User: The target is antibiotic biosynthesis monooxygenase.

Target sequence: MIGRHWRGLAYRERADAYQEHLERHTLPQLRSIPGHRGAYVLRREQRDEVEFVVLTLWDSLEAVRLFAGDEYETAVVPAEARELLLTFDEKVVHYQVAIEQSPALRG

Starting binder: HLSKREQEVELEREIRETEAGIAEAKRILAALEDDDSDEAEELKTEYIIKKNQLEARLGYVERKLREVRAQ

The predicted pose of the binder on its target:
């Protein structure tokens, strides 16, 4: 399993609009792509900006290539999303998921 | 072997072509939005994938153009 890590900063006043774009457009579209396994959108408030980390999960690098094409190390950031962001990773980092643990069975 | 100017022209052309492909994919997805048939769902997935691949390509080509211009 592959974790695809992306980070971006939004202006404080645009952060909710960017989160809504992820929720209404980006993440729903990923659900239909073969080999996509899930996503986490992490959010951290800073003084004048909000940091987002988007971690998407994939079966393999082949699934990532299906999603992002041959230039799969380049971030997929549509123009609409770019207008809401101060700065963002133009290149993403891919990780092998070494450990996955869920405590829910006892909770 | 391409000169700096030839590289810029080629990358600028690729950007226009990639942007046109993204716009076409968006148009098709919009036309399919209210169609729930199995055939439409397959086409939606195909064009979602095409659009995402083109968005990554656009980012890549735009970055390459900036690098060439900075030489």
């Amino acid at each position: 399993m592959i974790g695809r890590h992306w980070r971006g900063l939004a202006y404080r006043e645009r952060a909710d609009a960017y989160q809504e774009h992820l929720e209404r457009h980006t993440l729903p579209q990923l659900r239909s792509i073969p080999g996509h396994r899930g996503a986490y959108v992490l959010r951290r408030e800073q003084r004048d900006e909000v940091e987002f980390v988007v971690l998407t999960l994939w079966d393999s690098l082949e699934a990532v290539r299906l999603f992002a094409g041959d230039e799969y190390e380049t971030a997929v950031v549509p123009a609409e999303a770019r207008e809401l962001l101060l700065t963002f990773d133009e290149k993403v980092v891919h990780y092998q998921v070494a450990i996955e643990q869920s405590p829910a069975l006892r909770g | 072997h391409l000169s700096k100017r030839e590289q810029e022209v080629e990358l600028e052309r690729e950007i226009r072509e990639t942007e046109a492909g993204i716009a076409e994919a968006k148009r098709i997805l919009a036309a399919l939005e209210d169609d729930d048939s199995d055939e439409a769902e397959e086409l939606k997935t195909e064009y979602i994938i095409k659009k995402n691949q083109l968005e990554a390509r656009l980012g890549y080509v735009e970055r390459k153009l900036r690098e060439v211009r900075a030489q």

Reply: All structures and binding changes discussed here are computed predictions, not laboratory measurements.

User: The binder's K26 forms a salt bridge with target E80. What does K26A do?

Reply: The mutant is predicted to bind far more weakly than the starting design, our reference, and has no reliable pose. Alanine cannot pair with E80, so that charge pair probably matters.

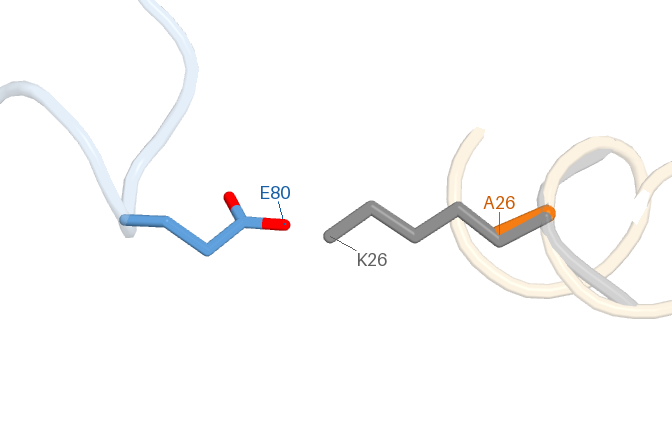
K26A overlaid on the reference pose near target E80, with the old side chain gray, the new one orange and target residues blue. Dashes in these pictures mark polar contacts in a single prediction; the discussion ignores those that don't recur across predictions.

User: What about Y47N, at a second-helix position with no steady target contact?

Reply: Predicted affinity decreases sharply, and the binder's placement becomes uncertain. The contacts don't explain this.

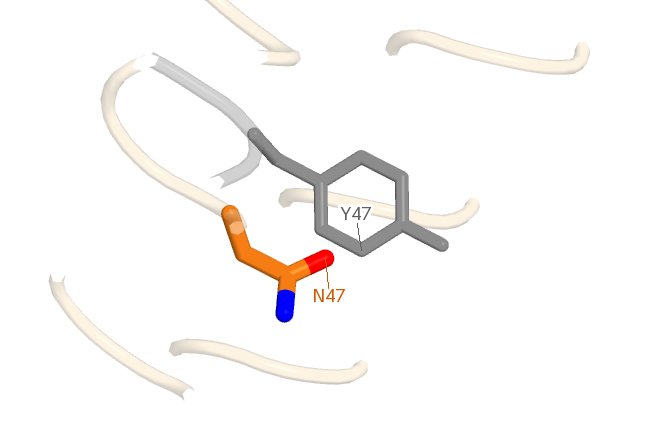
Y47N, with no target residue near enough to draw.

User: Next is E19K+N52F. E19 has no steady partner, while N52 rests against target F67 and V76.

Reply: This mutant is predicted to bind more tightly and becomes the reference. F52 keeps those neighbors and adds target Q29, L30 and I33, while K19 still has no partner. Binder K51 gains a hydrogen bond to Q29, though T45 loses target S32, and I48 and I49 lose I33. The ring plausibly fills a hydrophobic pocket, but neither replacement is tested alone.

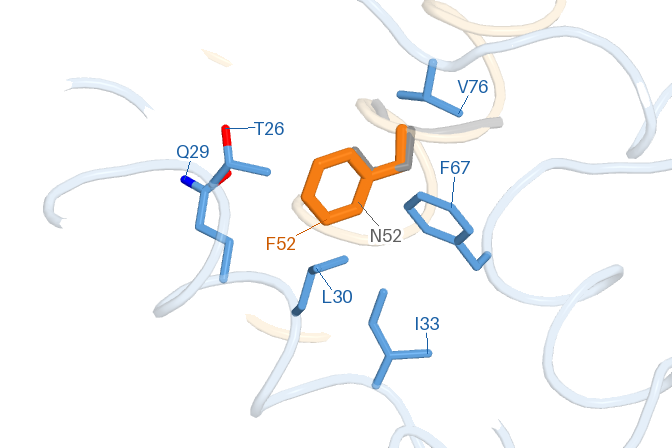
N52F among target Q29, L30, I33, F67 and V76.

User: And L29R+F52P+E55A+R63L? Besides F52 in its pocket, binder L29 grazes target Q29, E55 lies against P78, and R63 brushes T74, E90 and K91.

Reply: Much weaker binding is predicted, with no dependable pose. Proline removes the ring and could distort the helix, although the other replacements may contribute.

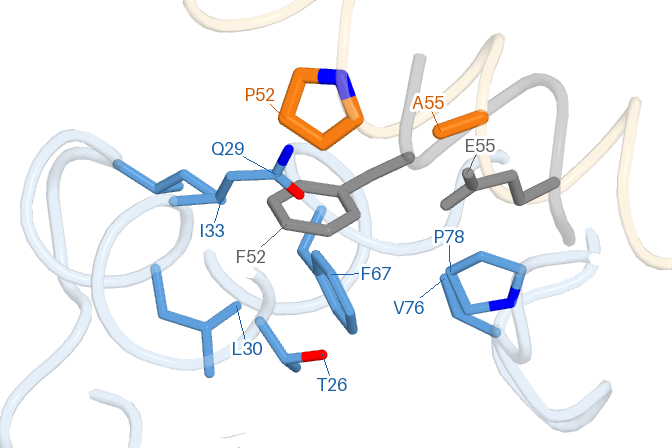
F52P and E55A near target L30, I33, F67, V76 and P78.

User: How does F52L+Y60F fare? It changes the pocket residue and Y60, which leans on target E71 and T74.

Reply: Predicted affinity decreases greatly. F60 keeps the tyrosine's contacts, but L52 retains only target Q29 and I33, and nearby packing shifts. Leucine may fill the pocket poorly, though the lost hydroxyl at 60 could also count.

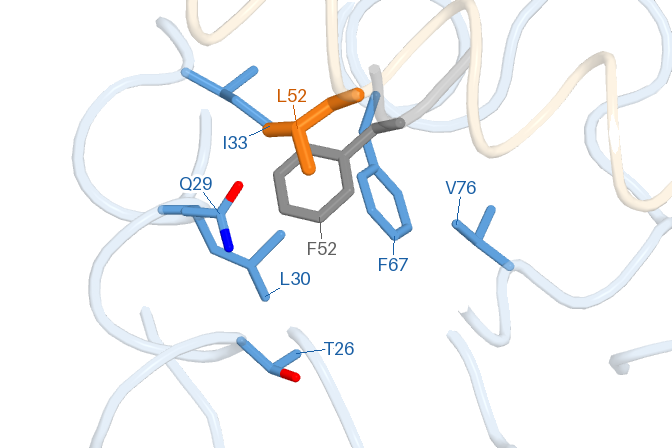
F52L beside target Q29, L30, I33, F67 and V76.

User: Y60D+E62S alters that same tyrosine, plus E62, which makes a salt bridge with target R82.

Reply: It is predicted to bind much more weakly. D60 touches only T74, and S62 has no steady partner. Losing the bridge and placing an acid near target E71 could both be costly.

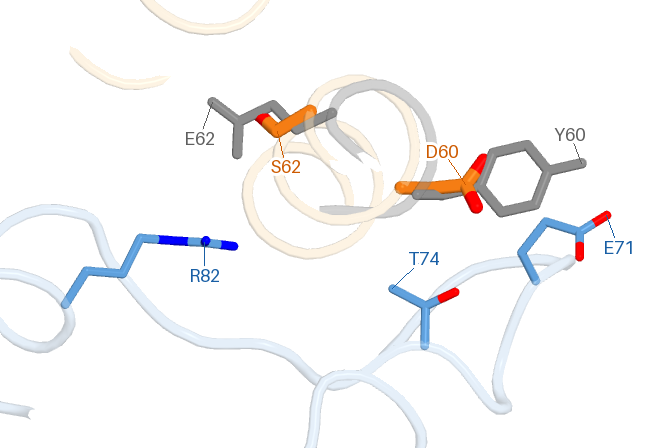
Y60D and E62S with target E71, T74 and R82.

User: What happens with T45S+F52Y? T45 only skims target S32, and F52 occupies the pocket.

Reply: There is a large decrease in predicted affinity, and no trustworthy pose. Burying a hydroxyl among nonpolar side chains may be unfavorable, but T45S cannot be ruled out.

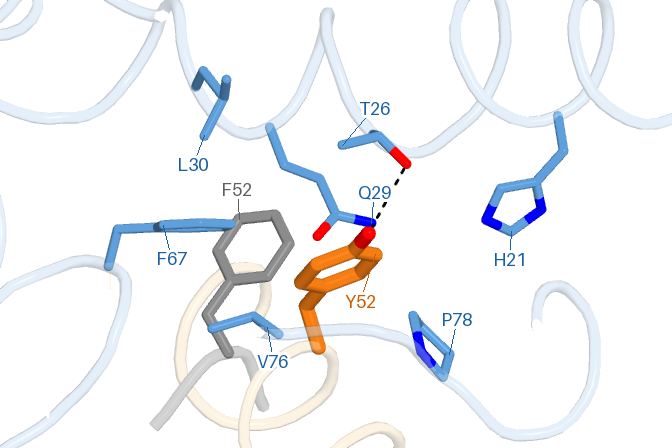
F52Y near target H21, T26, L30, F67 and V76.

User: Binder I48 sits against target Q29. What does I48A do?

Reply: The mutant is expected to bind far more weakly and finds no clear pose. Alanine is probably too small to cover this part of the target helix.

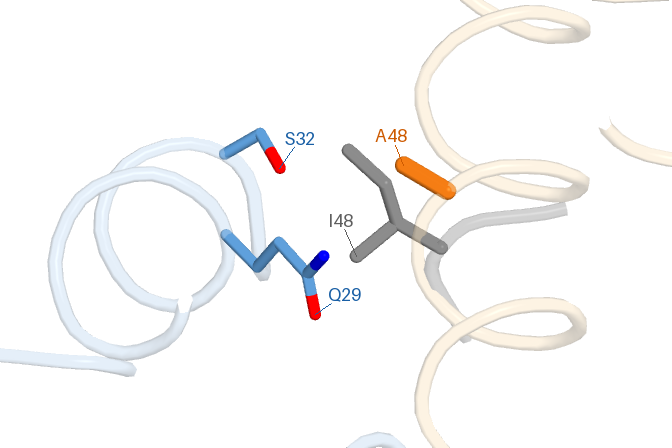
I48A opposite target Q29 and S32.

User: Consider F52I+Q53L+Y60S+R63E. Q53 hydrogen-bonds to the target's L66 backbone and touches G69, while the others hold the contacts already described.

Reply: Predicted affinity decreases steeply, leaving the pose unresolved. Both rings disappear, leucine cannot make the side-chain hydrogen bond, and E63 may repel target E90. Their shares cannot be separated.

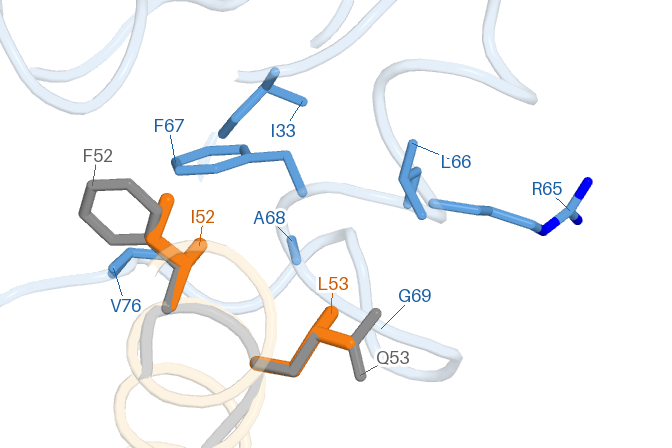
F52I and Q53L overlaid on the reference pose near target I33, L66, F67, G69 and V76.

User: What about G59L? The glycine makes only glancing contact with target T74 and R82.

Reply: Predicted affinity increases, making this the reference. L59 nestles against target T74, A75, F88 and E90. This replacement alone accounts for the gain, probably by filling empty space with a nonpolar side chain. Leucine also suits a helix better than glycine.

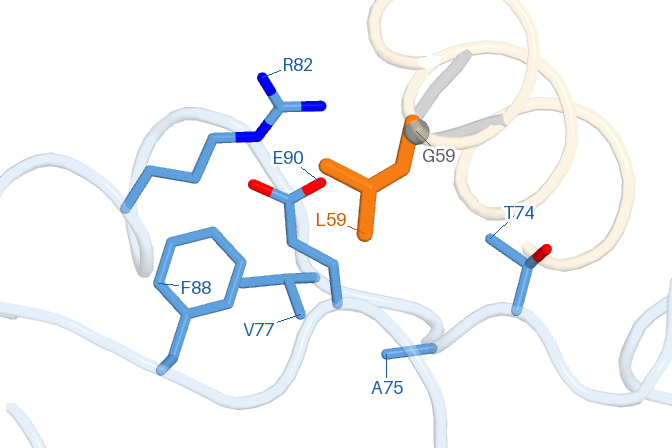
G59L with target T74, A75, R82, F88 and E90.

User: Now K26M+I48L+L58M+R66A. K26 and R66 form salt bridges with target E80 and E90, I48 touches Q29, and L58 grazes R82.

Reply: This one is predicted to bind much more weakly, without a settled pose. Removing both positive charges is a likely cause, consistent with K26A, though the hydrophobic swaps may matter too.

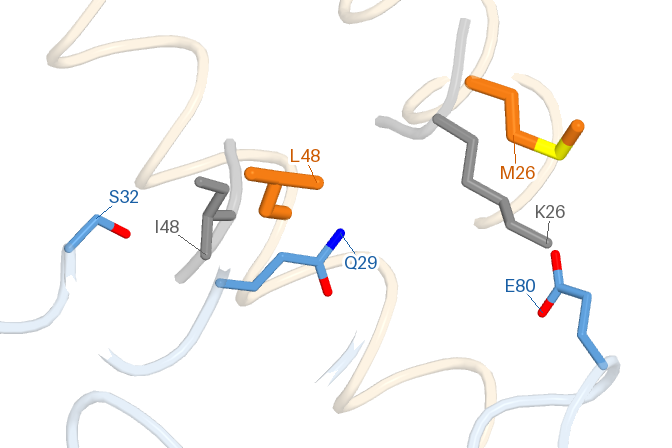
I48L and K26M near target Q29, S32 and E80.

User: And K26N+L58K+L59I+Y60L? These residues currently meet target E80, R82, the F88 patch and the E71 loop, respectively.

Reply: Predicted affinity decreases substantially, and no convincing pose emerges. Losing K26's charge might suffice, but K58 could also repel target R82, and the new shapes at 59 and 60 may fit poorly.

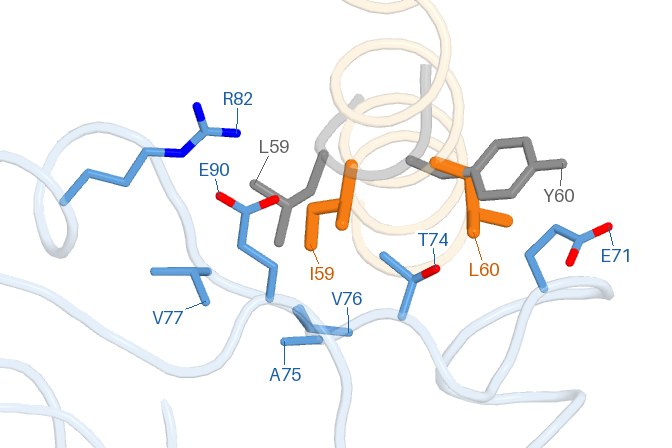
L59I and Y60L overlaid on the reference pose near target E71, T74, A75 and E90.

User: What does E8I+E55D+A56N+L58V do? E8 has no steady contact, E55 rests on target P78, A56 on A68, and L58 brushes R82.

Reply: The mutant is predicted to bind more tightly and takes over as the reference. N56 touches target A68 and T74 and hydrogen-bonds to the backbone of E71 and T74. D55 keeps P78, while I8 and V58 have no steady partners.

Elsewhere, binder R63 gains a hydrogen bond to T74 and contact with K91, and Q53 reaches A68. K51 loses its bond to Q29, and L59 loses E90. Asparagine's amide suits exposed loop backbone and may explain the gain, but it is not tested alone.

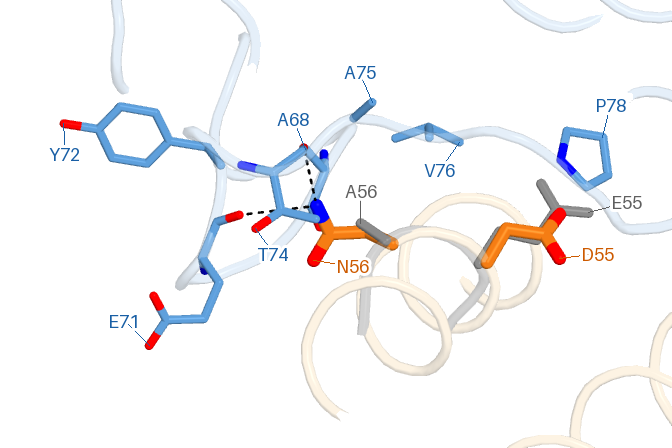
A56N and E55D with target A68, E71, T74 and P78.

User: Next is Q53G+L59R. Q53 bonds to the target's L66 backbone and touches A68 and G69, and L59 covers T74, A75 and F88.

Reply: Far weaker binding is predicted, with the pose in doubt. Glycine gives up the hydrogen bond and may loosen the helix, while arginine brings charge to a largely nonpolar patch near target R82. Either could be responsible.

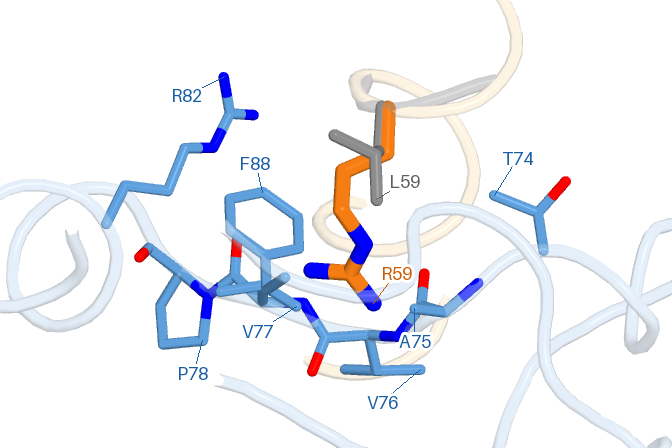
L59R overlaid on the reference pose near target T74, A75, R82 and F88.

User: How about I48Y, where the isoleucine lies against target Q29?

Reply: Predicted affinity is essentially unchanged, so the reference stays. Y48 still touches Q29, and binder T45 and I49 regain target S32 and I33. Compared with I48A, this suggests the position needs some bulk but gains little from more.

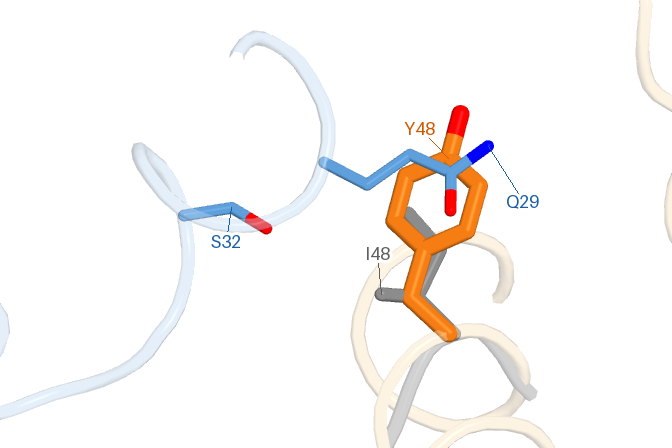
I48Y opposite target Q29 and S32.

User: And F52V+E62W? F52 fills the pocket, and E62 pairs with target R82.

Reply: It is predicted to bind far more weakly. V52 reaches only target F67 and V76, and W62 has no steady contact. An underfilled pocket and the missing salt bridge may both contribute.

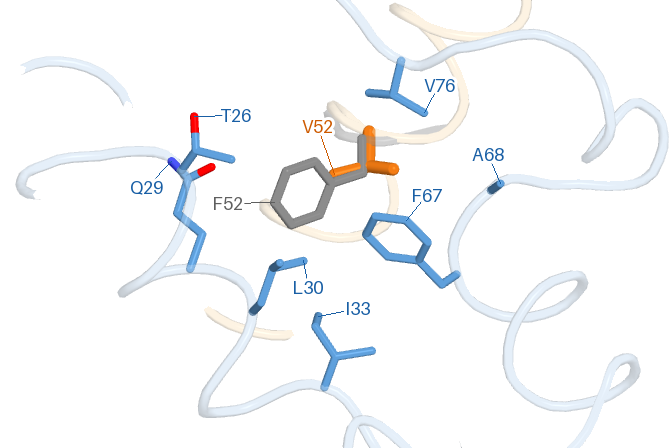
F52V among target Q29, L30, I33, F67 and V76.

User: Which design is best overall, and what does this target want?

Reply: The best carries E19K+N52F, G59L and E8I+E55D+A56N+L58V. It has a confidently modelled interface and is predicted to bind far more tightly than the start.

Final binder: HLSKREQIVELEREIRETKAGIAEAKRILAALEDDDSDEAEELKTEYIIKKFQLDNRVLYVERKLREVRAQ

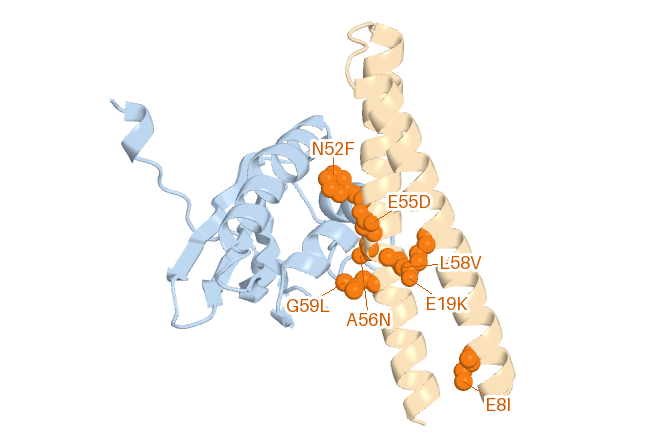
The final complex, with the target pale blue, the binder pale orange and the changed side chains as orange spheres.

The predictions favor an interface carried by the binder's second helix. They favor phenylalanine at 52 for the pocket around target L30, I33, F67 and V76, leucine at 59 against A75 and F88, and isoleucine or tyrosine at 48. Along the target's L66 to T74 stretch, they favor the amides Q53 and N56 for backbone hydrogen bonds, with Y60 and R63 alongside. Complementary charges surround these contacts: binder K26 and K51 pair with target E80, E62 with R82, and R66 with E90.

The clearest things to avoid are alanine at 26 or 48 and asparagine at 47. Mutants that replace F52, L59 or Y60, or remove Q53 or E62, also lose much predicted affinity, although those replacements always come with others.